Side-chain replacements in a nanobody against UPF0102 protein DRP50_02885

The target was the bacterial UPF0102 protein DRP50_02885.

Target sequence: MERNTSSKGKKAEDIAVRYLKSKGYKILDRNYRRRFGEIDVIAVRKKILVFIEVKYRKDTKWGYPFEAVDSDKIRKMELTANAYISNHTLRVKGYRFDVISIIGDESITHMRDVYR

Starting nanobody, numbered sequentially along its chain: QVQLVESGGGLVQAGGSLRLSCAASGFTVSNNAMHWYRQAPGKEREWVAAIIAGGGSTHYADSVKGRFTISRDNAKNTVYLQMNSLKPEDTAVYYCNVAAVNSSGGLKIYWGQGTQVTVSS

The two are predicted to dock like this:
Amino acid sequence: MERNTSSKGKKAEDIAVRYLKSKGYKILDRNYRRRFGEIDVIAVRKKILVFIEVKYRKDTKWGYPFEAVDSDKIRKMELTANAYISNHTLRVKGYRFDVISIIGDESITHMRDVYR
Amino acid sequence: QVQLVESGGGLVQAGGSLRLSCAASGFTVSNNAMHWYRQAPGKEREWVAAIIAGGGSTHYADSVKGRFTISRDNAKNTVYLQMNSLKPEDTAVYYCNVAAVNSSGGLKIYWGQGTQVTVSS
């Protein structure tokens, strides 16, 4: 119990990054922030650029954290992703948005291409 | 080569309607999120609407919700912005925008040249 409650999001992000690396993703950036939004993890695999939101829940008492796609969240994610693309030279075949849900410290759900 | 060409702008009285078109070439509109932005004189360019790749969910800025509708016609490789109940504050140059992979394999942001919309009171 070395971490306080305010560090739970950081722990979840570390778990997500370890998971992504184990699946062959190269991590390009973390906590990429702009005035209008933030992307938790940016990675690439098989020449697909992936913008990732990491969600944490302590348990599944209320079910899995799938919510109706919030238009404001999508807007912020899209604008922030466009800023990343504009500021980097990227040779990729495409891009997508993923969600990684961490439940407790052990359960990982990786939802691919969630904004389709 | 990726190209976006907007059209359909013009002068319209408040309360009127316009439909903007964004004809795309060099990529497939259904495979990319497509956006509309606008820029009023002396202001920063602001996001207006998006249609997401694949299933095509649509999203709007609060200032245009309920009045504007983004759509696409995959057969014509064209994205539309239907603008209803227009207000003088909607006066701006409207741009379409995409992040797309060009023929050289590079992912870049592309903008059209824009189309002027003027809403008179």

Every structure and binding outcome described here was predicted by computation, and none was measured.

(1) Leu107Val shortened a side chain in the binder's CDR3. The leucine had no assignable contacts, because the starting design could not be placed reliably on the target. Given this replacement, the variant was expected to fall short of the starting design in binding. Its placement was also uncertain, leaving no structural explanation, and the starting design remained the incumbent.

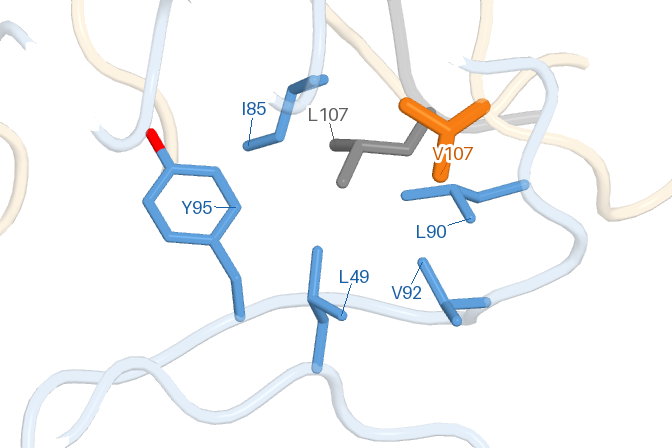
Leu107Val is shown with the old side chain in gray, the new one in orange, and target Leu49, Ile85, Leu90, Val92 and Tyr95 in blue. Throughout, dashed lines are the polar contacts of just the one model drawn; the discussion ignores those that don't recur across predictions.

(2) Ile52Thr altered a CDR2 residue whose partners were likewise unknown. The replacement was a predicted gain for binding, and the variant became the incumbent. The binder now took up a defined position, with Thr52 resting against target Tyr115. With no earlier contacts for comparison, the reason for threonine's advantage over isoleucine remained open.

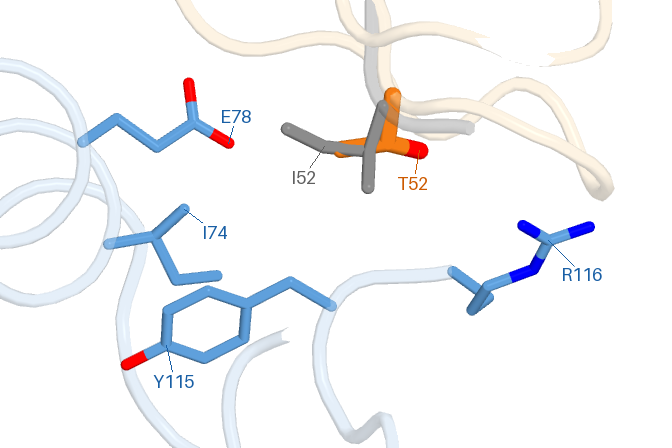
Ile52Thr is shown with target Ile74, Glu78, Tyr115 and Arg116.

(3) Gly55Lys added a long, positively charged side chain in CDR2, where the glycine had made no consistent contact with the target. With lysine introduced, predicted affinity fell sharply, and the incumbent was kept. The variant had no reliable binding geometry, so its contacts could not account for the loss.

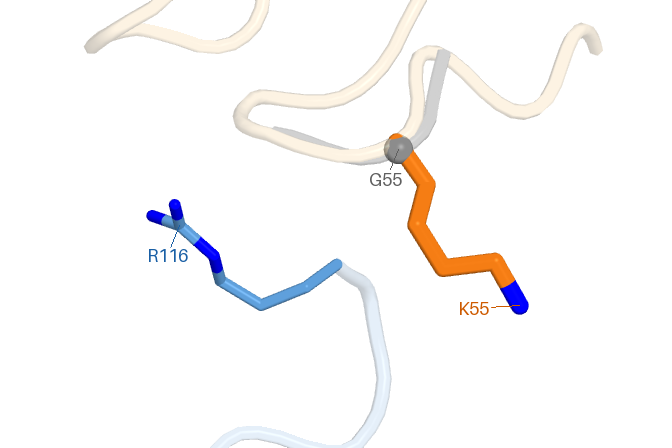
Gly55Lys is overlaid on the earlier design's pose, with target Arg116.

(4) Gly55Tyr and Asn97Tyr were made together. Gly55 had no regular partner, while Asn97 in CDR3 grazed target Asn82. As a result of the pair, computed affinity decreased greatly, and neither was retained. The complex could no longer be modelled with confidence. A ring at position 97 may have crowded the target helix, but the two effects could not be separated.

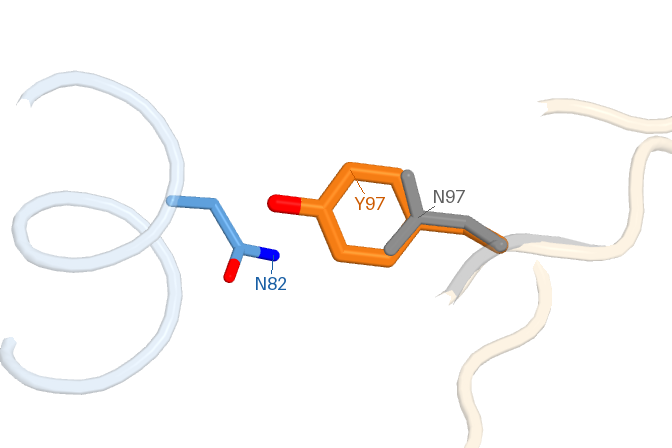
Asn97Tyr is overlaid on the earlier design's pose, with target Asn82.

(5) His35Ser replaced a CDR1 histidine that both lay against target Glu78 and hydrogen-bonded to it. The prediction was of greatly enhanced binding, and the variant became the incumbent. Ser35 kept the hydrogen bond, and the binder's framework residues Tyr37 and Trp47 formed their own to Glu78. The smaller side chain probably let the carboxylate settle among these donors, compensating for the water it would shed on binding.

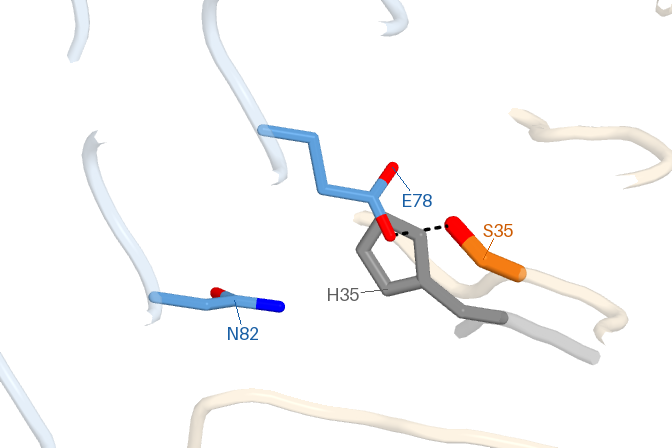
His35Ser is shown with target Glu78 and Asn82.

(6) Gly105Ile and Lys108Arg both lay in CDR3. Gly105 had shared a main-chain hydrogen bond with target Val92, and Lys108 had brushed target Ile85. In this variant, the modelled interaction was severely weakened, and the incumbent stood. No dependable pose emerged. A branched residue may have disfavored the backbone shape that glycine allowed, although the arginine could also have contributed.

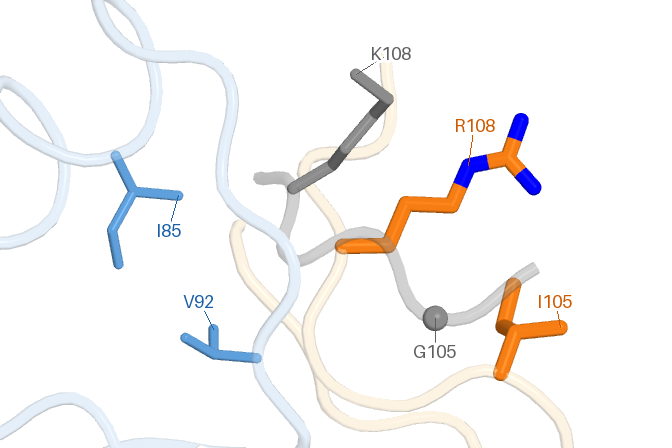
Gly105Ile and Lys108Arg are shown with target Ile85 and Val92.

(7) Ile109Arg exchanged a CDR3 side chain that had nestled against target Asn82 and Ile85. Given the arginine, the variant was expected to bind far less well than the incumbent, and it was set aside. Arg109 still met Asn82 and gained a hydrogen bond to target Ser86, but no longer packed against Ile85. The polar bond was apparently poor compensation for that hydrophobic contact.

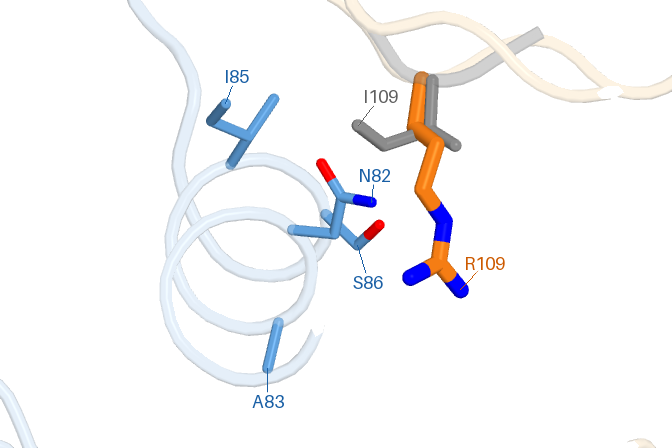
Ile109Arg is shown with target Asn82, Ala83, Ile85 and Ser86.

(8) Ser35Ala removed the hydroxyl group from the serine that hydrogen-bonded to target Glu78. The replacement was a large predicted loss for binding and was not kept. Ala35 made only glancing contact with the glutamate, and the bond from binder Tyr37 to Glu78 also disappeared. Small size alone therefore seemed insufficient, with the hydroxyl probably helping to hold the carboxylate in position.

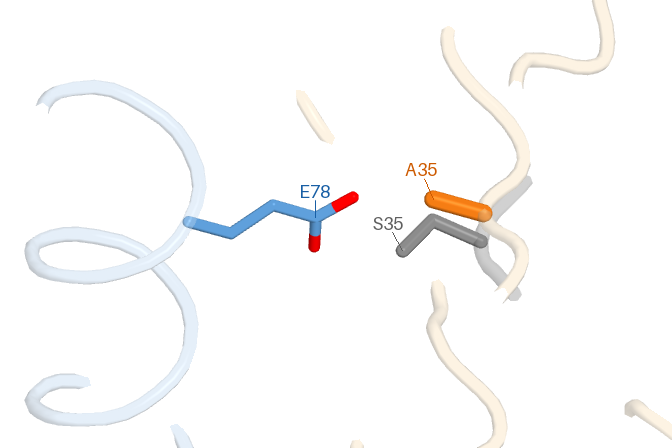
Ser35Ala is shown with target Glu78.

(9) His59Ser replaced a CDR2 histidine that had lain across target Val69, Ser71 and Ile74 and hydrogen-bonded to Ser71. With serine introduced, computed affinity fell far below the incumbent's. Ser59 reached only Ser71. Binder Trp47 and Ile109 gained contacts with target Leu79 and Ser86, respectively, but the hydrogen bonds from Ser35, Tyr37 and Trp47 to target Glu78 were all lost. The histidine ring may have braced the binder in the orientation those bonds required.

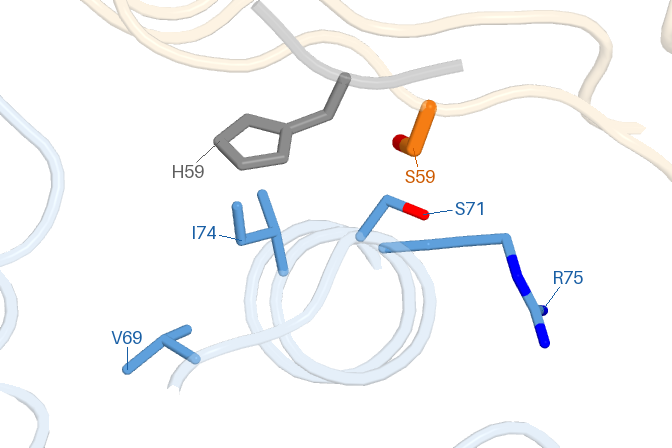
His59Ser is shown with target Val69, Ser71, Ile74 and Arg75.

(10) Gly55Arg changed the CDR2 glycine, which by now lightly touched target Arg116. After this replacement, predicted affinity roughly held, and the incumbent stayed. Arg55 found no lasting partner and presumably faced solvent. Neither length nor positive charge alone thus explained the earlier result with lysine, which had been tested before His35Ser, in a possibly less tolerant complex.

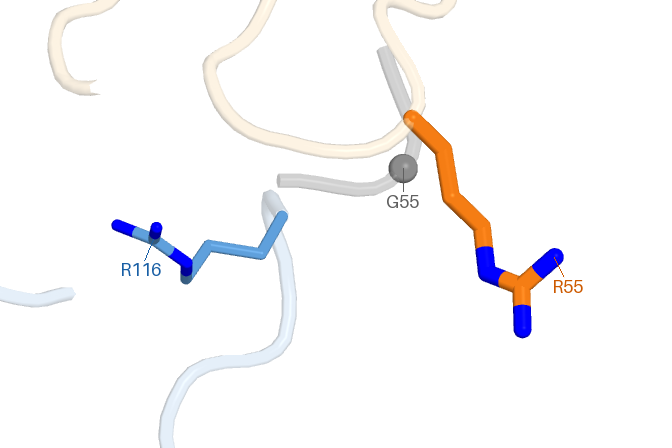
Gly55Arg is shown with target Arg116.

(11) Ala99Phe enlarged a CDR3 residue that had sat against target Tyr95 and hydrogen-bonded to it through the binder's backbone. In the phenylalanine variant, the predicted interaction was much weakened, and alanine was retained. The binder could not be positioned with confidence. Most plausibly, a space suited to a methyl group could not admit an aromatic ring.

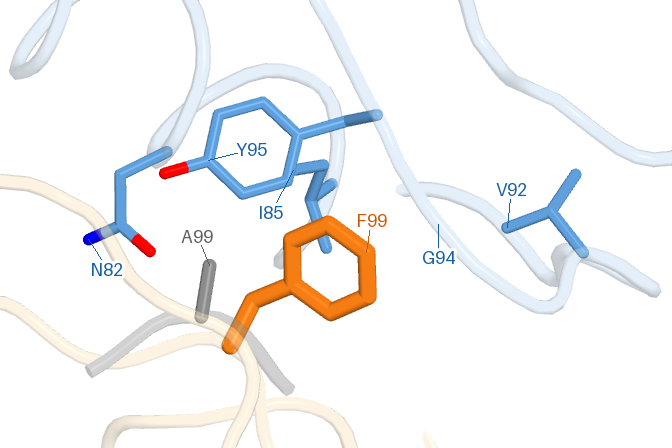
Ala99Phe is shown with target Asn82, Ile85, Val92, Gly94 and Tyr95.

(12) Thr52Phe replaced the threonine that contacted target Tyr115 and Arg116 and hydrogen-bonded to the Tyr115 backbone. Given phenylalanine, the variant was expected to bind about as well as the incumbent, which was kept. Phe52 lacked that bond but retained both neighbors and reached target Ile74. Binder Trp47 also met Ile74, and binder Ser57 bonded to the Arg116 backbone. Meanwhile, His59 lost its hold on target Ser71, and Val101 parted from target Val92. The gains and losses appeared to cancel.

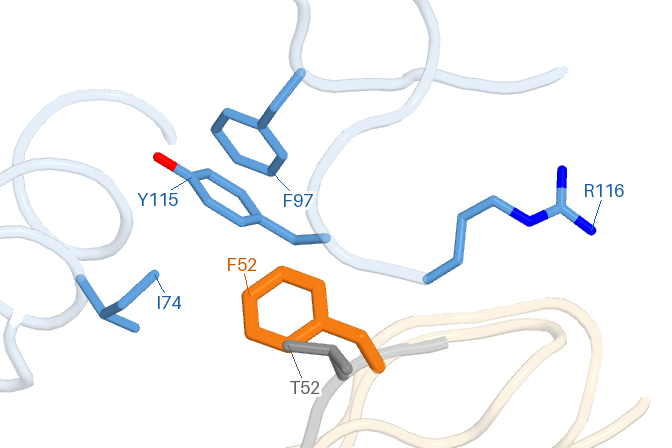
Thr52Phe is shown with target Ile74, Phe97, Tyr115 and Arg116.

(13) Ala50Val in CDR2 was combined with Gly106Glu in CDR3. The alanine had only skimmed target Glu78, and the glycine target Leu90. The prediction was of enhanced binding, and both replacements passed into the new incumbent. Val50 lightly touched target Ile74 and Glu78, and Glu106 grazed target Thr89, Leu90 and Arg91. The binder lost the His59 hydrogen bond to Ser71 and the Val101 contact with Val92. Better space filling by valine or attraction between glutamate and Arg91 may have helped, but these faint contacts did not settle the cause, and neither replacement was tested alone.

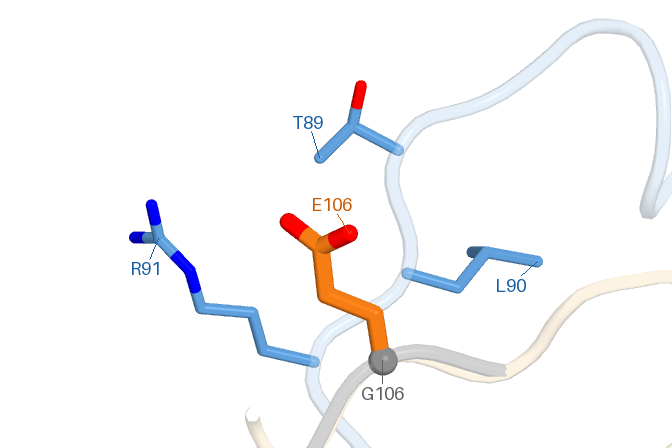
Gly106Glu is shown with target Thr89, Leu90 and Arg91.

(14) Val101Arg altered a CDR3 valine that had leaned on target Lys93. The replacement was a heavy loss for predicted binding and was discarded. The model gave no trustworthy arrangement of the complex. A larger, positive side chain beside the lysine could have caused crowding, repulsion or both.

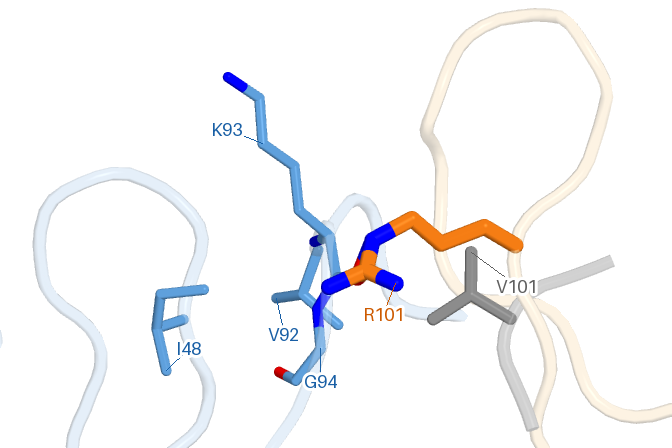
Val101Arg is shown with target Ile48, Val92, Lys93 and Gly94.

(15) Ser35Tyr and Asn97Ile replaced residues that hydrogen-bonded to target Glu78 and Asn82, respectively. With both introduced, modelled affinity fell steeply, and the incumbent remained. Tyr35 pressed against Glu78 without bonding to it, binder Tyr37 and Trp47 lost their bonds to it as well, and Ile97 had no stable contact. Bulk at position 35 probably displaced the carboxylate, though the lost Asn82 bond may have shared responsibility.

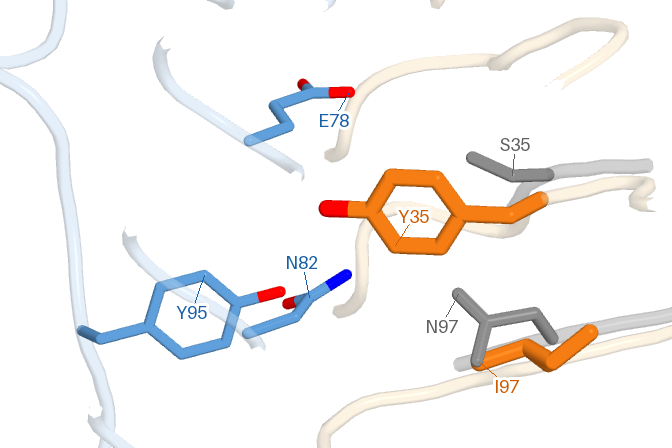
Ser35Tyr and Asn97Ile are shown with target Glu78, Asn82 and Tyr95.

(16) Ser35Ile changed only the serine that bonded to target Glu78. As a result, predicted affinity decreased, and serine was kept. Ile35 set a nonpolar surface against the glutamate, whose bonds to binder Tyr37 and Trp47 vanished, as did the main-chain bond between Gly105 and target Val92. Taken with histidine, alanine and tyrosine, this suggested that position 35 needed both small size and a hydrogen-bond donor.

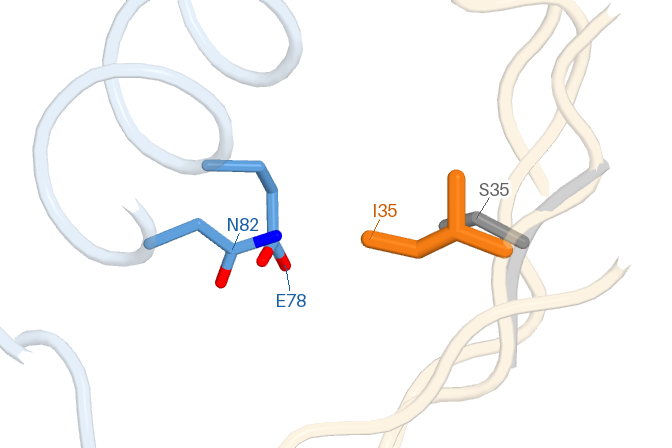
Ser35Ile is shown with target Glu78 and Asn82.

The best design overall was variant 13, carrying His35Ser, Ala50Val, Ile52Thr and Gly106Glu. It was predicted to bind far better than the starting nanobody, and its interface was modelled with confidence.

Final sequence: QVQLVESGGGLVQAGGSLRLSCAASGFTVSNNAMSWYRQAPGKEREWVAVITAGGGSTHYADSVKGRFTISRDNAKNTVYLQMNSLKPEDTAVYYCNVAAVNSSGELKIYWGQGTQVTVSS

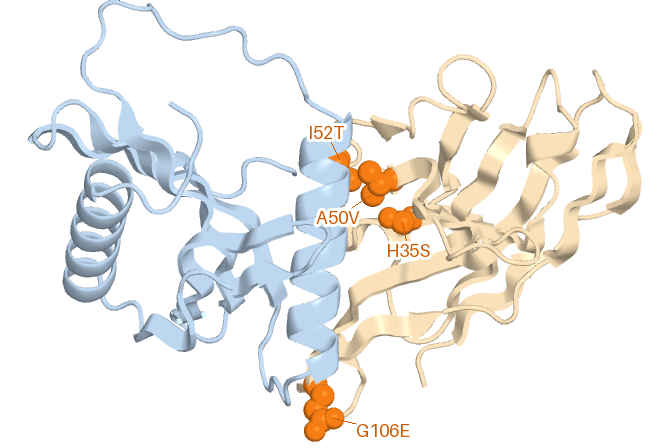
The final complex is shown with the target in pale blue, the binder in pale orange, and the side chains that differ from the start as orange spheres.

Above all, the predictions favored a binder that surrounded target Glu78 with hydrogen-bond donors: a small serine at position 35, supported by Tyr37 and Trp47. Nearby, they favored the ring of His59 against target Val69 and Ile74. Position 52 accepted threonine or phenylalanine against target Tyr115 and Arg116, and Val50 and Glu106 were favored as a pair. The final model also held a salt bridge from Glu44 to target Arg35 and a hydrogen bond from Asn97 to target Asn82, neither tested in isolation.

In CDR3, the predictions favored compact or aliphatic residues: Ala99 against target Tyr95, Val101 against target Lys93, and Ile109 against target Asn82 and Ile85. Leu107 lay among target Ile85, Leu90, Val92 and Tyr95, while the backbones of Gly105 and Leu107 paired with those of Val92 and Leu90. The changes to avoid, by these predictions, were added bulk or loss of the hydroxyl at 35, trimming of His59 to serine, a large ring at 99, and arginine at 101 or 109.